# A nanobody against a Neisseria phage associated protein

An aspartate following two glycines in a loop marked this site on the target, a phage associated protein from Neisseria. The site also took in a strand of alternating glutamines and leucines.

Target sequence: MSESAKHITGILIEFEDEATGVPSSFHSVTGLSFDYTYRYYTVTLGSWYNKAAFEKGRSPVGSVQLQLSEAPPRNVDVIDWVLQQVVSQQGGDNRFSGAELVYAE

Starting nanobody sequence: EVQLLESGGGEVQPGGSLRLSCAASGFTFSDYTMSWYRQAPGKQREWVSTINTKGDTNYAESVKGRFTISRDNAKNTLYLQMSSLRAEDTAVYYCARLGPGSLSLKNPRGYDVWGQGTLVTVKP

Computed backbone of the complex, before any changes:
């Protein structure tokens, strides 16, 4: 039975790549690496030109790795939880802080 | 060599004030989010305050309104102005540099450089 809960598909915020000038506006999880022995919890976000490019399965135009300080709880959707953490951190140098979450229909 | 060196600790009466300094060297100070932590005897390190590269500040609830974090990027120095000090503020205070890409200000594991600390004692 599919859940009717609104899962998070990505983050909406406009970036311009510092090195190339390539714009992107939709960002989503492309990789997670959780090392429970050494407690390194890495999120890789891919960046797409826009949400439509993501939905069409086009290649991302950029990526970034972020470090979480804890592993996700065992009773949550991991992608939802990770994306909530990414936008929730304030006061750091997190470029995604406060950005809009995009939910699936 | 990347270093953080705290100073300005000492003994103070309840209600008193102190200003802590943290001298940074060996890295581009203005590119990093910086925090103060503290550790009371027998307790874990506790987040106190953070200032990011744009000057935005955050504080632990227990110090909000009493402590002010600031930075002087020209002098590579982080500050903590403490006022209305209480007995529970007694601790070793640490300056810490947030690691690149870290999403959590309140977890010591997110910090890749630490000072040796400066002791603050609020006398009974």
């Amino acid at each position: 039975m599919s859940e009717s809960a609104k899962h998070i598909t990505g983050i909406l915020i406009e970036f311009e790549d510092e090195a190339t000038g390539v714009p992107s506006s939709f960002h989503s999880v492309t990789g997670l690496s959780f090392d429970y022995t050494y407690r390194y919890y890495t999120v890789t976000l891919g960046s797409w030109y826009n949400k439509a490019a993501f939905e069409k399965g086009r290649s991302p135009v950029g990526s970034v790795q972020l470090q979480l300080s804890e592993a996700p709880p065992r009773n949550v959707d991991v992608i939802d939880w990770v994306l909530q953490q990414v936008v929730s951190q304030q006061g750091g140098d997190n470029r995604f802080s406060g950005a809009e979450l995009v939910y699936a229909e | 060599e990347v270093q953080l060196l705290e100073s300005g600790g000492g003994e103070v009466q309840p209600g008193g004030s102190l200003r802590l300094s943290c001298a940074a060297s060996g890295f581009t100070f203005s590119d990093y989010t910086m925090s103060w932590y503290r550790q009371a005897p027998g307790k874990q390190r506790e987040w106190v305050s953070t200032i990011n590269t744009k000057g935005d500040t955050n504080y632990a609830e227990s110090v909000k309104g009493r402590f002010t974090i600031s930075r002087d990027n020209a002098k590579n120095t982080l500050y903590l102005q403490m006022s209305s000090l209480r007995a529970e503020d007694t601790a070793v205070y640490y300056c810490a540099r947030l690691g690149p890409g870290s999403l959590s200000l309140k977890n010591p594991r997110g910090y890749d450089v630490w000072g040796q600390g400066t002791l603050v004692t609020v006398k009974p």

Every structure and outcome described here was computed, and none was confirmed by experiment. Residues are numbered sequentially along each chain, without an antibody numbering scheme.

In the starting model, the binder's CDR1 and CDR2 met the target loop at Gly92 and Asp93, while CDR3 lay along the target strand around Gln67. Each round applied several mutations to the working design, meaning the best binder up to that point, and was compared with it.

## Contacts at target Ser69 and Asp93

Round 1 made Ser104Leu+Asn107Thr in CDR3. Ser104 had hydrogen-bonded to target Ser69 and, through its backbone, to Gln89, while Asn107 had rested against Ser69 and bonded to its backbone. The predicted verdict was a large loss. The variant could not be placed reliably on the target. Leucine has no hydroxyl and threonine is shorter than asparagine, so both links to Ser69 may have suffered.

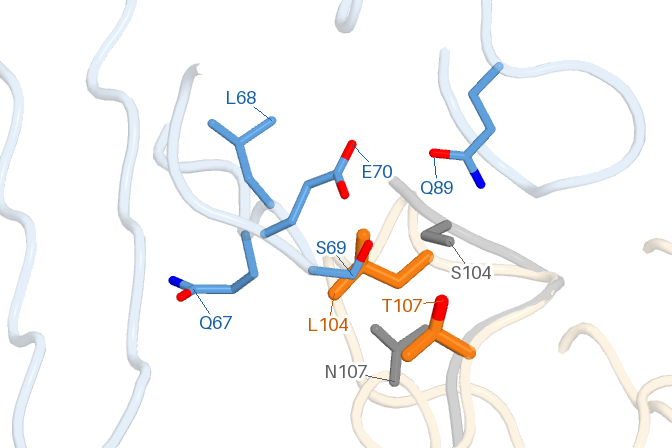
Ser104Leu+Asn107Thr overlaid on the earlier pose, with old side chains gray, new ones orange, and target residues including Ser69 and Gln89 blue. The close-ups each come from a single predicted structure, whose polar contacts are dashed; the description keeps to bonds found in a majority of the models.

Round 2 tried Thr33Arg+Ser102Leu+Asn107His. Thr33 had hydrogen-bonded to target Asp93 through both side chain and backbone, the Ser102 backbone to target Gln89, and Asn107 to target Ser69. Introducing these mutations sharply decreased predicted affinity. No dependable pose emerged. Although arginine complements aspartate in charge, it may have been too long to replace a close hydroxyl contact.

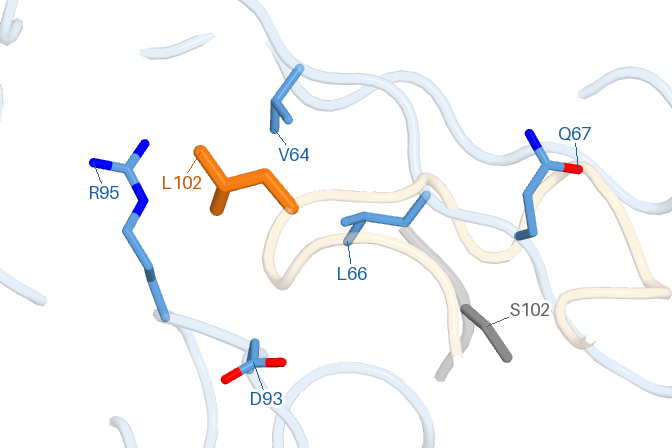
Ser102Leu overlaid on the earlier pose, near target Leu66, Gln67 and Asp93.

Round 3 brought Thr33Trp+Lys54Arg+Arg109Asp. Thr33 had held target Asp93, Lys54 had lacked a steady partner, and Arg109 had bonded to the backbone of target Tyr38 while lying against Arg39. Modelled binding was far worse than that of the working design. The new contacts were uncertain, but tryptophan plausibly crowded the target loop, and aspartate could not donate the hydrogen bond that arginine had supplied.

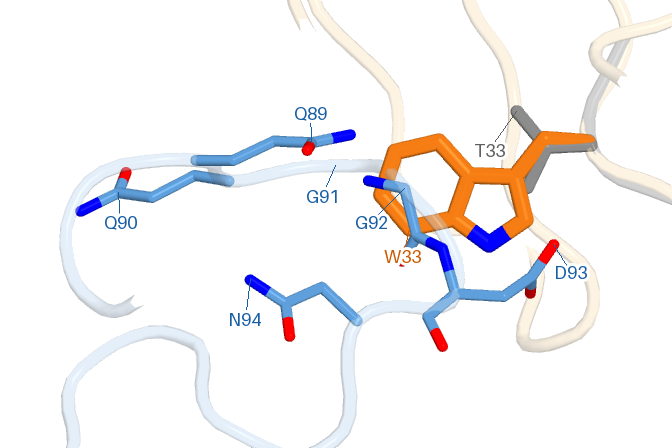
Thr33Trp overlaid on the earlier pose, beside target residues Gln89 through Asn94.

Round 4 paired Asn52Leu+Gly101Ala. Asn52 had nestled against target Gly92 and bonded to its backbone, and Gly101 had shared a backbone hydrogen bond with target Gln67. With these swapped in, the nanobody ended up a weaker binder in the prediction. Its placement was unresolved. Leucine removed a hydrogen-bonding amide, and the added methyl of alanine may have hindered the close approach of the two backbones.

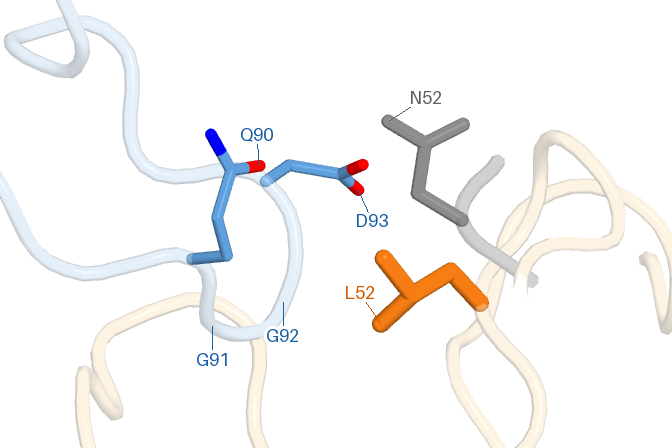
Asn52Leu with target Gly91, Gly92 and Asp93.

Round 5 tested Thr33Asn+Arg109Phe, changing the binder's partners for target Asp93 and for target Tyr38 and Arg39. The pair was expected to lower affinity greatly. No trustworthy complex was obtained. The phenylalanine side chain could not hydrogen-bond to Tyr38, and asparagine, though polar, may have missed the geometry of the threonine hydroxyl.

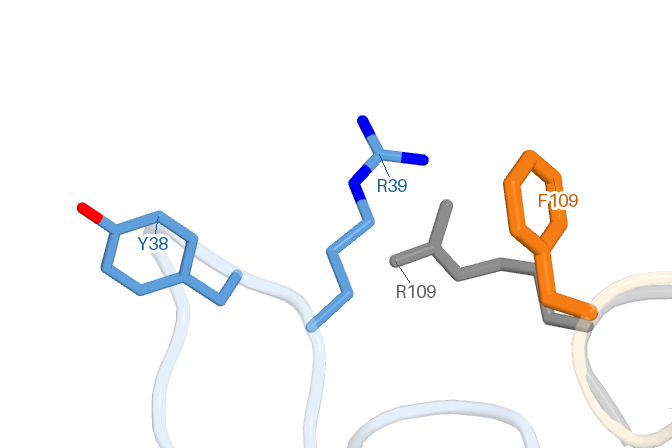
Arg109Phe overlaid on the earlier pose, with target Tyr38 and Arg39.

## The target's glycine loop and Gln67 strand

Round 6 made Tyr32Arg+Leu105Ile. Tyr32 had only grazed target Asp93, and Leu105 had leaned on target Gly91. For this variant, the interface was predicted to bind better, and it became the working design. Ile105 kept the Gly91 contact, while Arg32 found no steady partner. A branched side chain might have fitted the glycine backbone better, or a positive charge near Asp93 might have helped, but the contacts did not explain the gain.

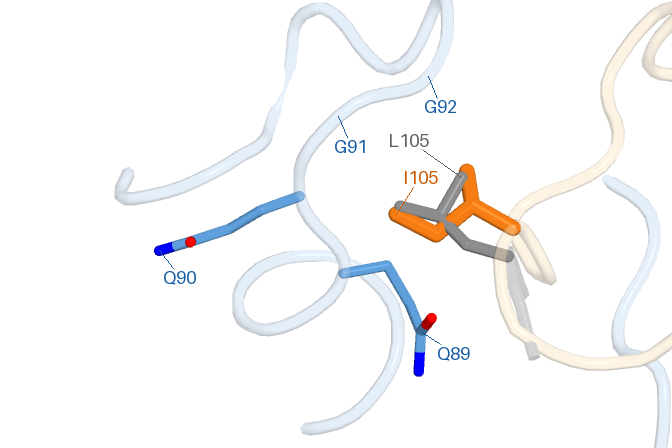
Leu105Ile with target Gln89, Gln90, Gly91 and Gly92.

Round 7 tried Ser102Glu+Asn107Gly. In the working design, Ser102 had brushed target Gln67 and Asn107 had rested on target Ser69. The computed verdict was a gain, and both mutations were carried forward. Glu102 now packed against Gln67, as did binder Leu103. Gly107 had no lasting contact, and binder Ser104 lost its hydrogen bond to Ser69. Closer packing along the strand may have outweighed those losses, which suggested that round 1 involved more than broken bonds to Ser69.

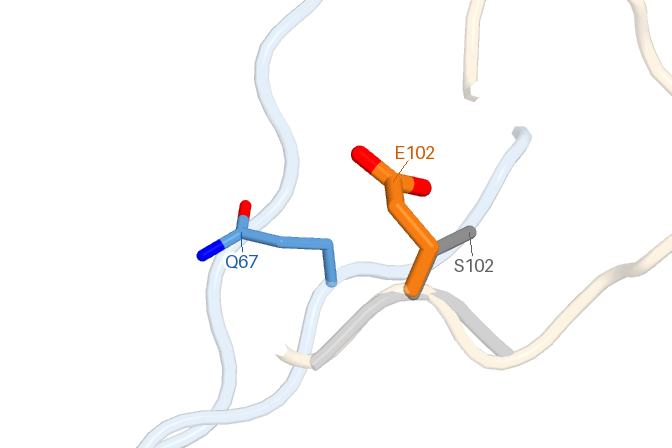
Ser102Glu beside target Gln67.

Round 8 combined Thr33Gln+Asn58Ala+Leu103His. Thr33 had touched target Gly92 and bonded to Asp93, and Asn58 had skimmed target Gly91. Leu103 had sat among target Leu66, Gln67, Leu68, Val86, Gln89 and Asn94, with a backbone-to-backbone bond to Gln67. Introducing the three greatly decreased modelled affinity. No reliable pose remained. Polar histidine probably suited a pocket lined with leucines and valine poorly, though the change at position 33 could also have contributed.

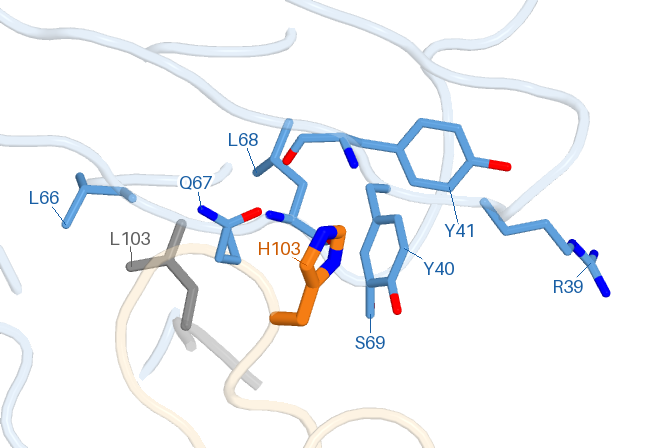
Leu103His overlaid on the earlier pose, near target Leu66, Gln67 and Leu68.

Round 9 applied Thr33Arg+Glu102Asp+Ser104Gln. Thr33 had engaged target Gly92 and Asp93, Glu102 had lain against target Gln67, and Ser104 had lightly touched target Ser69 and Gln89. Predicted binding fell far below that of the working design. The binder's position was uncertain. Arginine at 33 was again a suspect, while the shorter aspartate may have reached Gln67 less well and glutamine may have crowded position 104.

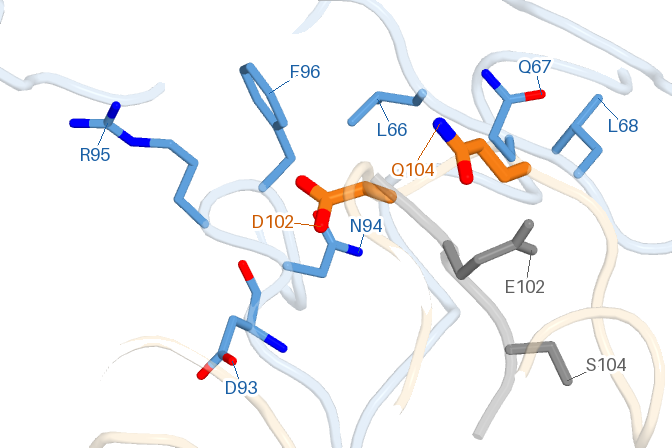
Glu102Asp+Ser104Gln overlaid on the earlier pose, with target Gln67, Leu68, Asn94 and Arg95.

Round 10 made Thr53Arg+Leu103Ser+Ile105Thr. Thr53 had pressed against target Asp93, bonding through side chain and backbone, Leu103 had filled the pocket, and Ile105 had covered target Gly91. These swaps left a much weaker binder in the model. It had no well-defined pose. Both CDR3 mutations traded nonpolar surface for a hydroxyl, and serine probably left much of the pocket empty.

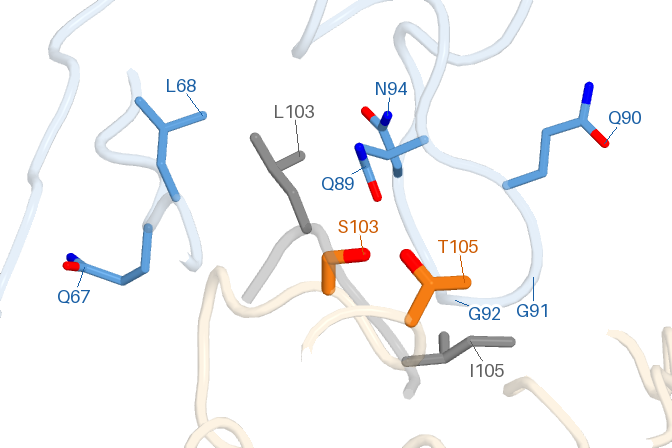
Leu103Ser+Ile105Thr overlaid on the earlier pose, near target Leu68, Gln89 and Gly91.

## CDR1 and CDR2 around target Asp93

Round 11 tested Thr53Lys+Glu102Gln+Gly107Asn. Thr53 had bonded to target Asp93, Glu102 had met target Gln67, and Gly107 had made no steady contact. The combination was expected to raise affinity, and it became the working design. Lys53 only grazed Asp93, Gln102 kept the packing against Gln67, and the restored Asn107 settled on target Ser69. A more positive binder may have suited the aspartate-bearing loop, though no mutation could be credited alone. The Thr53 hydrogen bonds appeared dispensable in this setting.

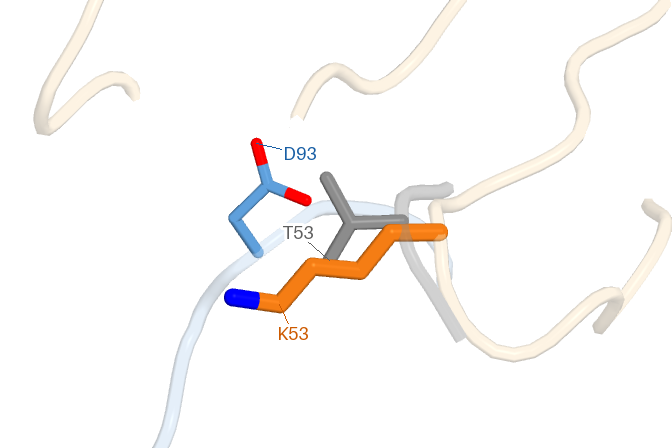
Thr53Lys beside target Asp93.

Round 12 paired Thr33Asn+Lys53Asn. Thr33 had contacted target Gly92 and bonded to Asp93, which Lys53 had scarcely reached. For this variant, the computed interface bound far worse. New contacts could not be assigned. Because Lys53 had touched so little and Thr33Asn also featured in round 5, losing the threonine seemed the likelier cause, although the lysine's charge may have mattered too.

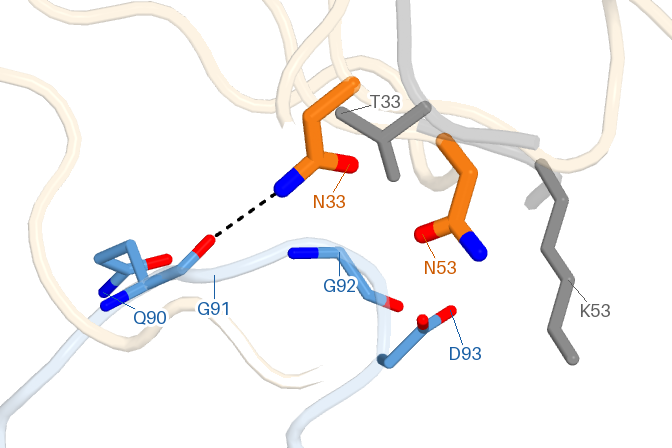
Thr33Asn+Lys53Asn with target Gly91, Gly92 and Asp93.

## The pocket at target Leu66 and Val86, and its flanks

Round 13 tried Arg32Lys+Leu103Thr+Arg109Tyr. Arg32 had made glancing contact with target Asp93, and Leu103 had occupied the pocket. Arg109 had bonded to the target Tyr38 backbone and lain against Arg39 despite their like charges. The modelled verdict was a heavy loss. No convincing pose was found. Threonine was probably too short and polar for the pocket, and any relief of charge repulsion at position 109 did not rescue the variant.

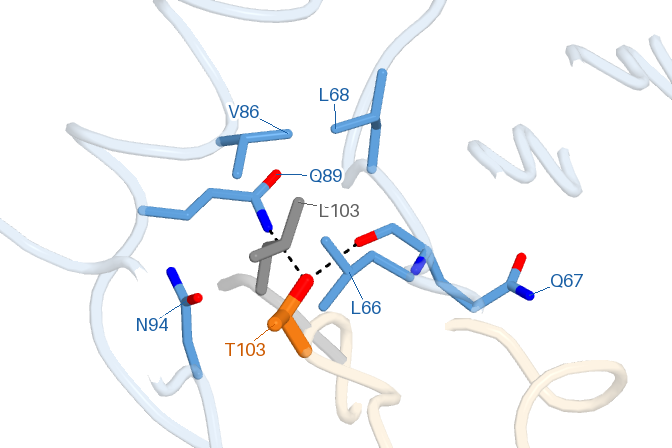
Leu103Thr among target Leu66, Leu68, Val86 and Asn94.

Round 14 made Arg32Lys+Leu103Tyr, again altering the faint contact with target Asp93 and the pocket residue, but keeping binder Arg109. Introducing the pair cut predicted affinity steeply. The complex was poorly defined. Since lysine preserved the charge at a peripheral position, the more plausible explanation was that tyrosine's rigid, hydroxyl-tipped ring did not fit where leucine had.

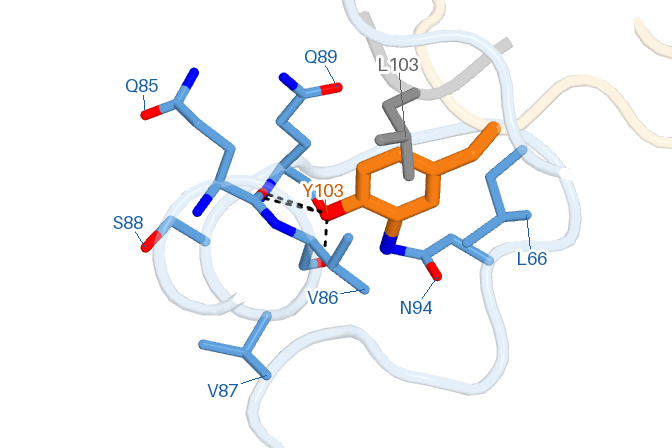
Leu103Tyr with target Leu66, Val86, Gln89 and Asn94.

Round 15 combined Thr33Arg+Leu103Ser. Thr33 had held target Gly92 and Asp93, and Leu103 had spanned the pocket from target Leu66 to Asn94. Computed binding was much poorer than that of the working design. No pose could be trusted. The pair probably disturbed the loop contact and the pocket together, consistent with earlier variants containing either mutation.

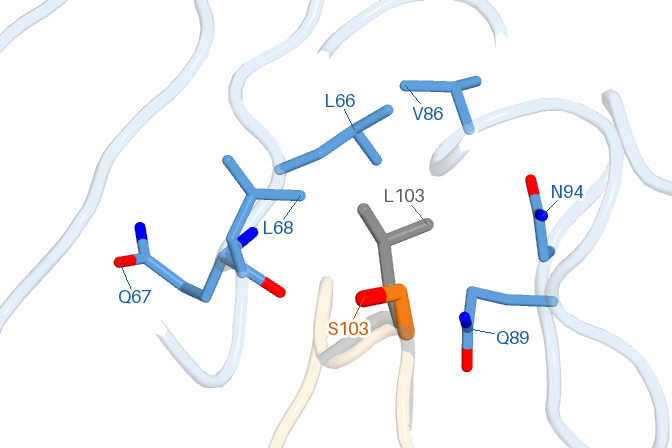
Leu103Ser overlaid on the earlier pose, among target Leu66, Leu68 and Val86.

Round 16 applied Lys53Thr+Ile105Thr+Arg109Asp. Lys53 had brushed target Asp93, Ile105 had rested on target Gly91, and Arg109 had met target Tyr38 and Arg39. With these swapped in, the nanobody was predicted to be a far weaker binder. Its placement was unclear. Threonine at 53 had served in earlier working designs, so suspicion fell on reduced nonpolar packing at 105 and the lost reach and hydrogen bond at 109. Offering Arg39 an opposite charge was not enough.

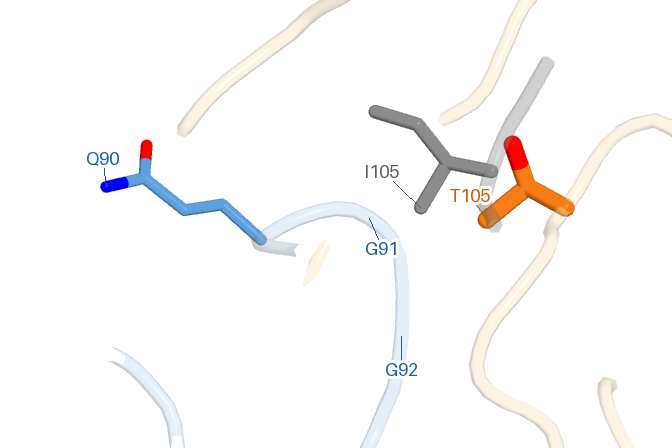
Ile105Thr beside target Gln90, Gly91 and Gly92.

Round 17 tested Gly101Lys+Ser104Phe+Asn107Leu. Gly101 had paired with the backbone of target Gln67, Ser104 had skimmed target Ser69 and Gln89, and Asn107 had leaned on Ser69. These mutations were expected to lower affinity severely. The model gave no dependable contacts. Large side chains replacing glycine and serine may have pushed CDR3 away from the strand or changed its shape.

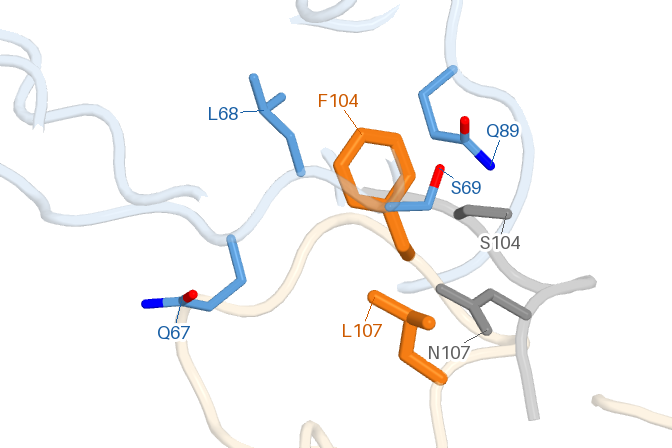
Ser104Phe+Asn107Leu with target Gln67, Leu68, Ser69 and Gln89.

## The whole interface

The best design overall came from round 11 and differed from the start by Tyr32Arg+Thr53Lys+Ser102Gln+Leu105Ile. It was predicted to bind far better than the starting nanobody, with moderate confidence in the modelled interface.

Final nanobody sequence: EVQLLESGGGEVQPGGSLRLSCAASGFTFSDRTMSWYRQAPGKQREWVSTINKKGDTNYAESVKGRFTISRDNAKNTLYLQMSSLRAEDTAVYYCARLGPGQLSIKNPRGYDVWGQGTLVTVKP

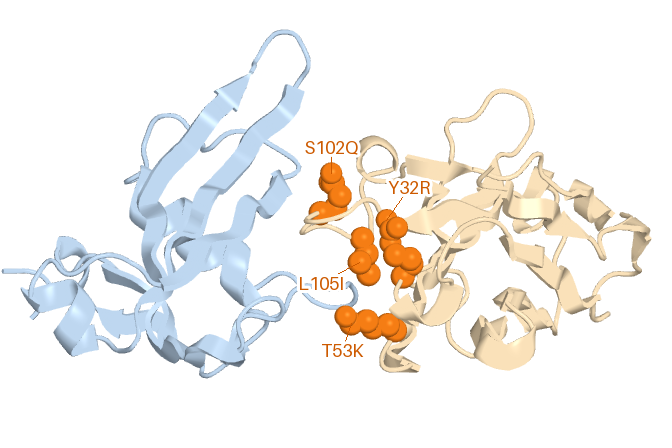
The final complex, with the target pale blue, the binder pale orange, and side chains differing from the start as orange spheres.

The predictions favored two apparent anchors on the binder: Leu103, a medium-sized aliphatic residue in the pocket lined by target Leu66, Leu68 and Val86, and Thr33, a compact hydroxyl partner for target Asp93. Around them, the backbones of Gly101 and Leu103 paired with target Gln67, and the Asn52 amide bonded to target Gly92. Also favored were glutamine or glutamate at 102 against target Gln67, isoleucine at 105 over target Gly91, and arginine at 109 reaching the target Tyr38 backbone. Binder positions 32, 53 and 107 accepted some variation.

The predictions disfavored polar or aromatic replacements for Leu103, larger residues at 33, 101 and 104, threonine at 105, and removal of Asn52 or Arg109. Because mutations always came in groups, these preferences remained inferences, best supported at positions 33 and 103, where every replacement accompanied a large predicted loss.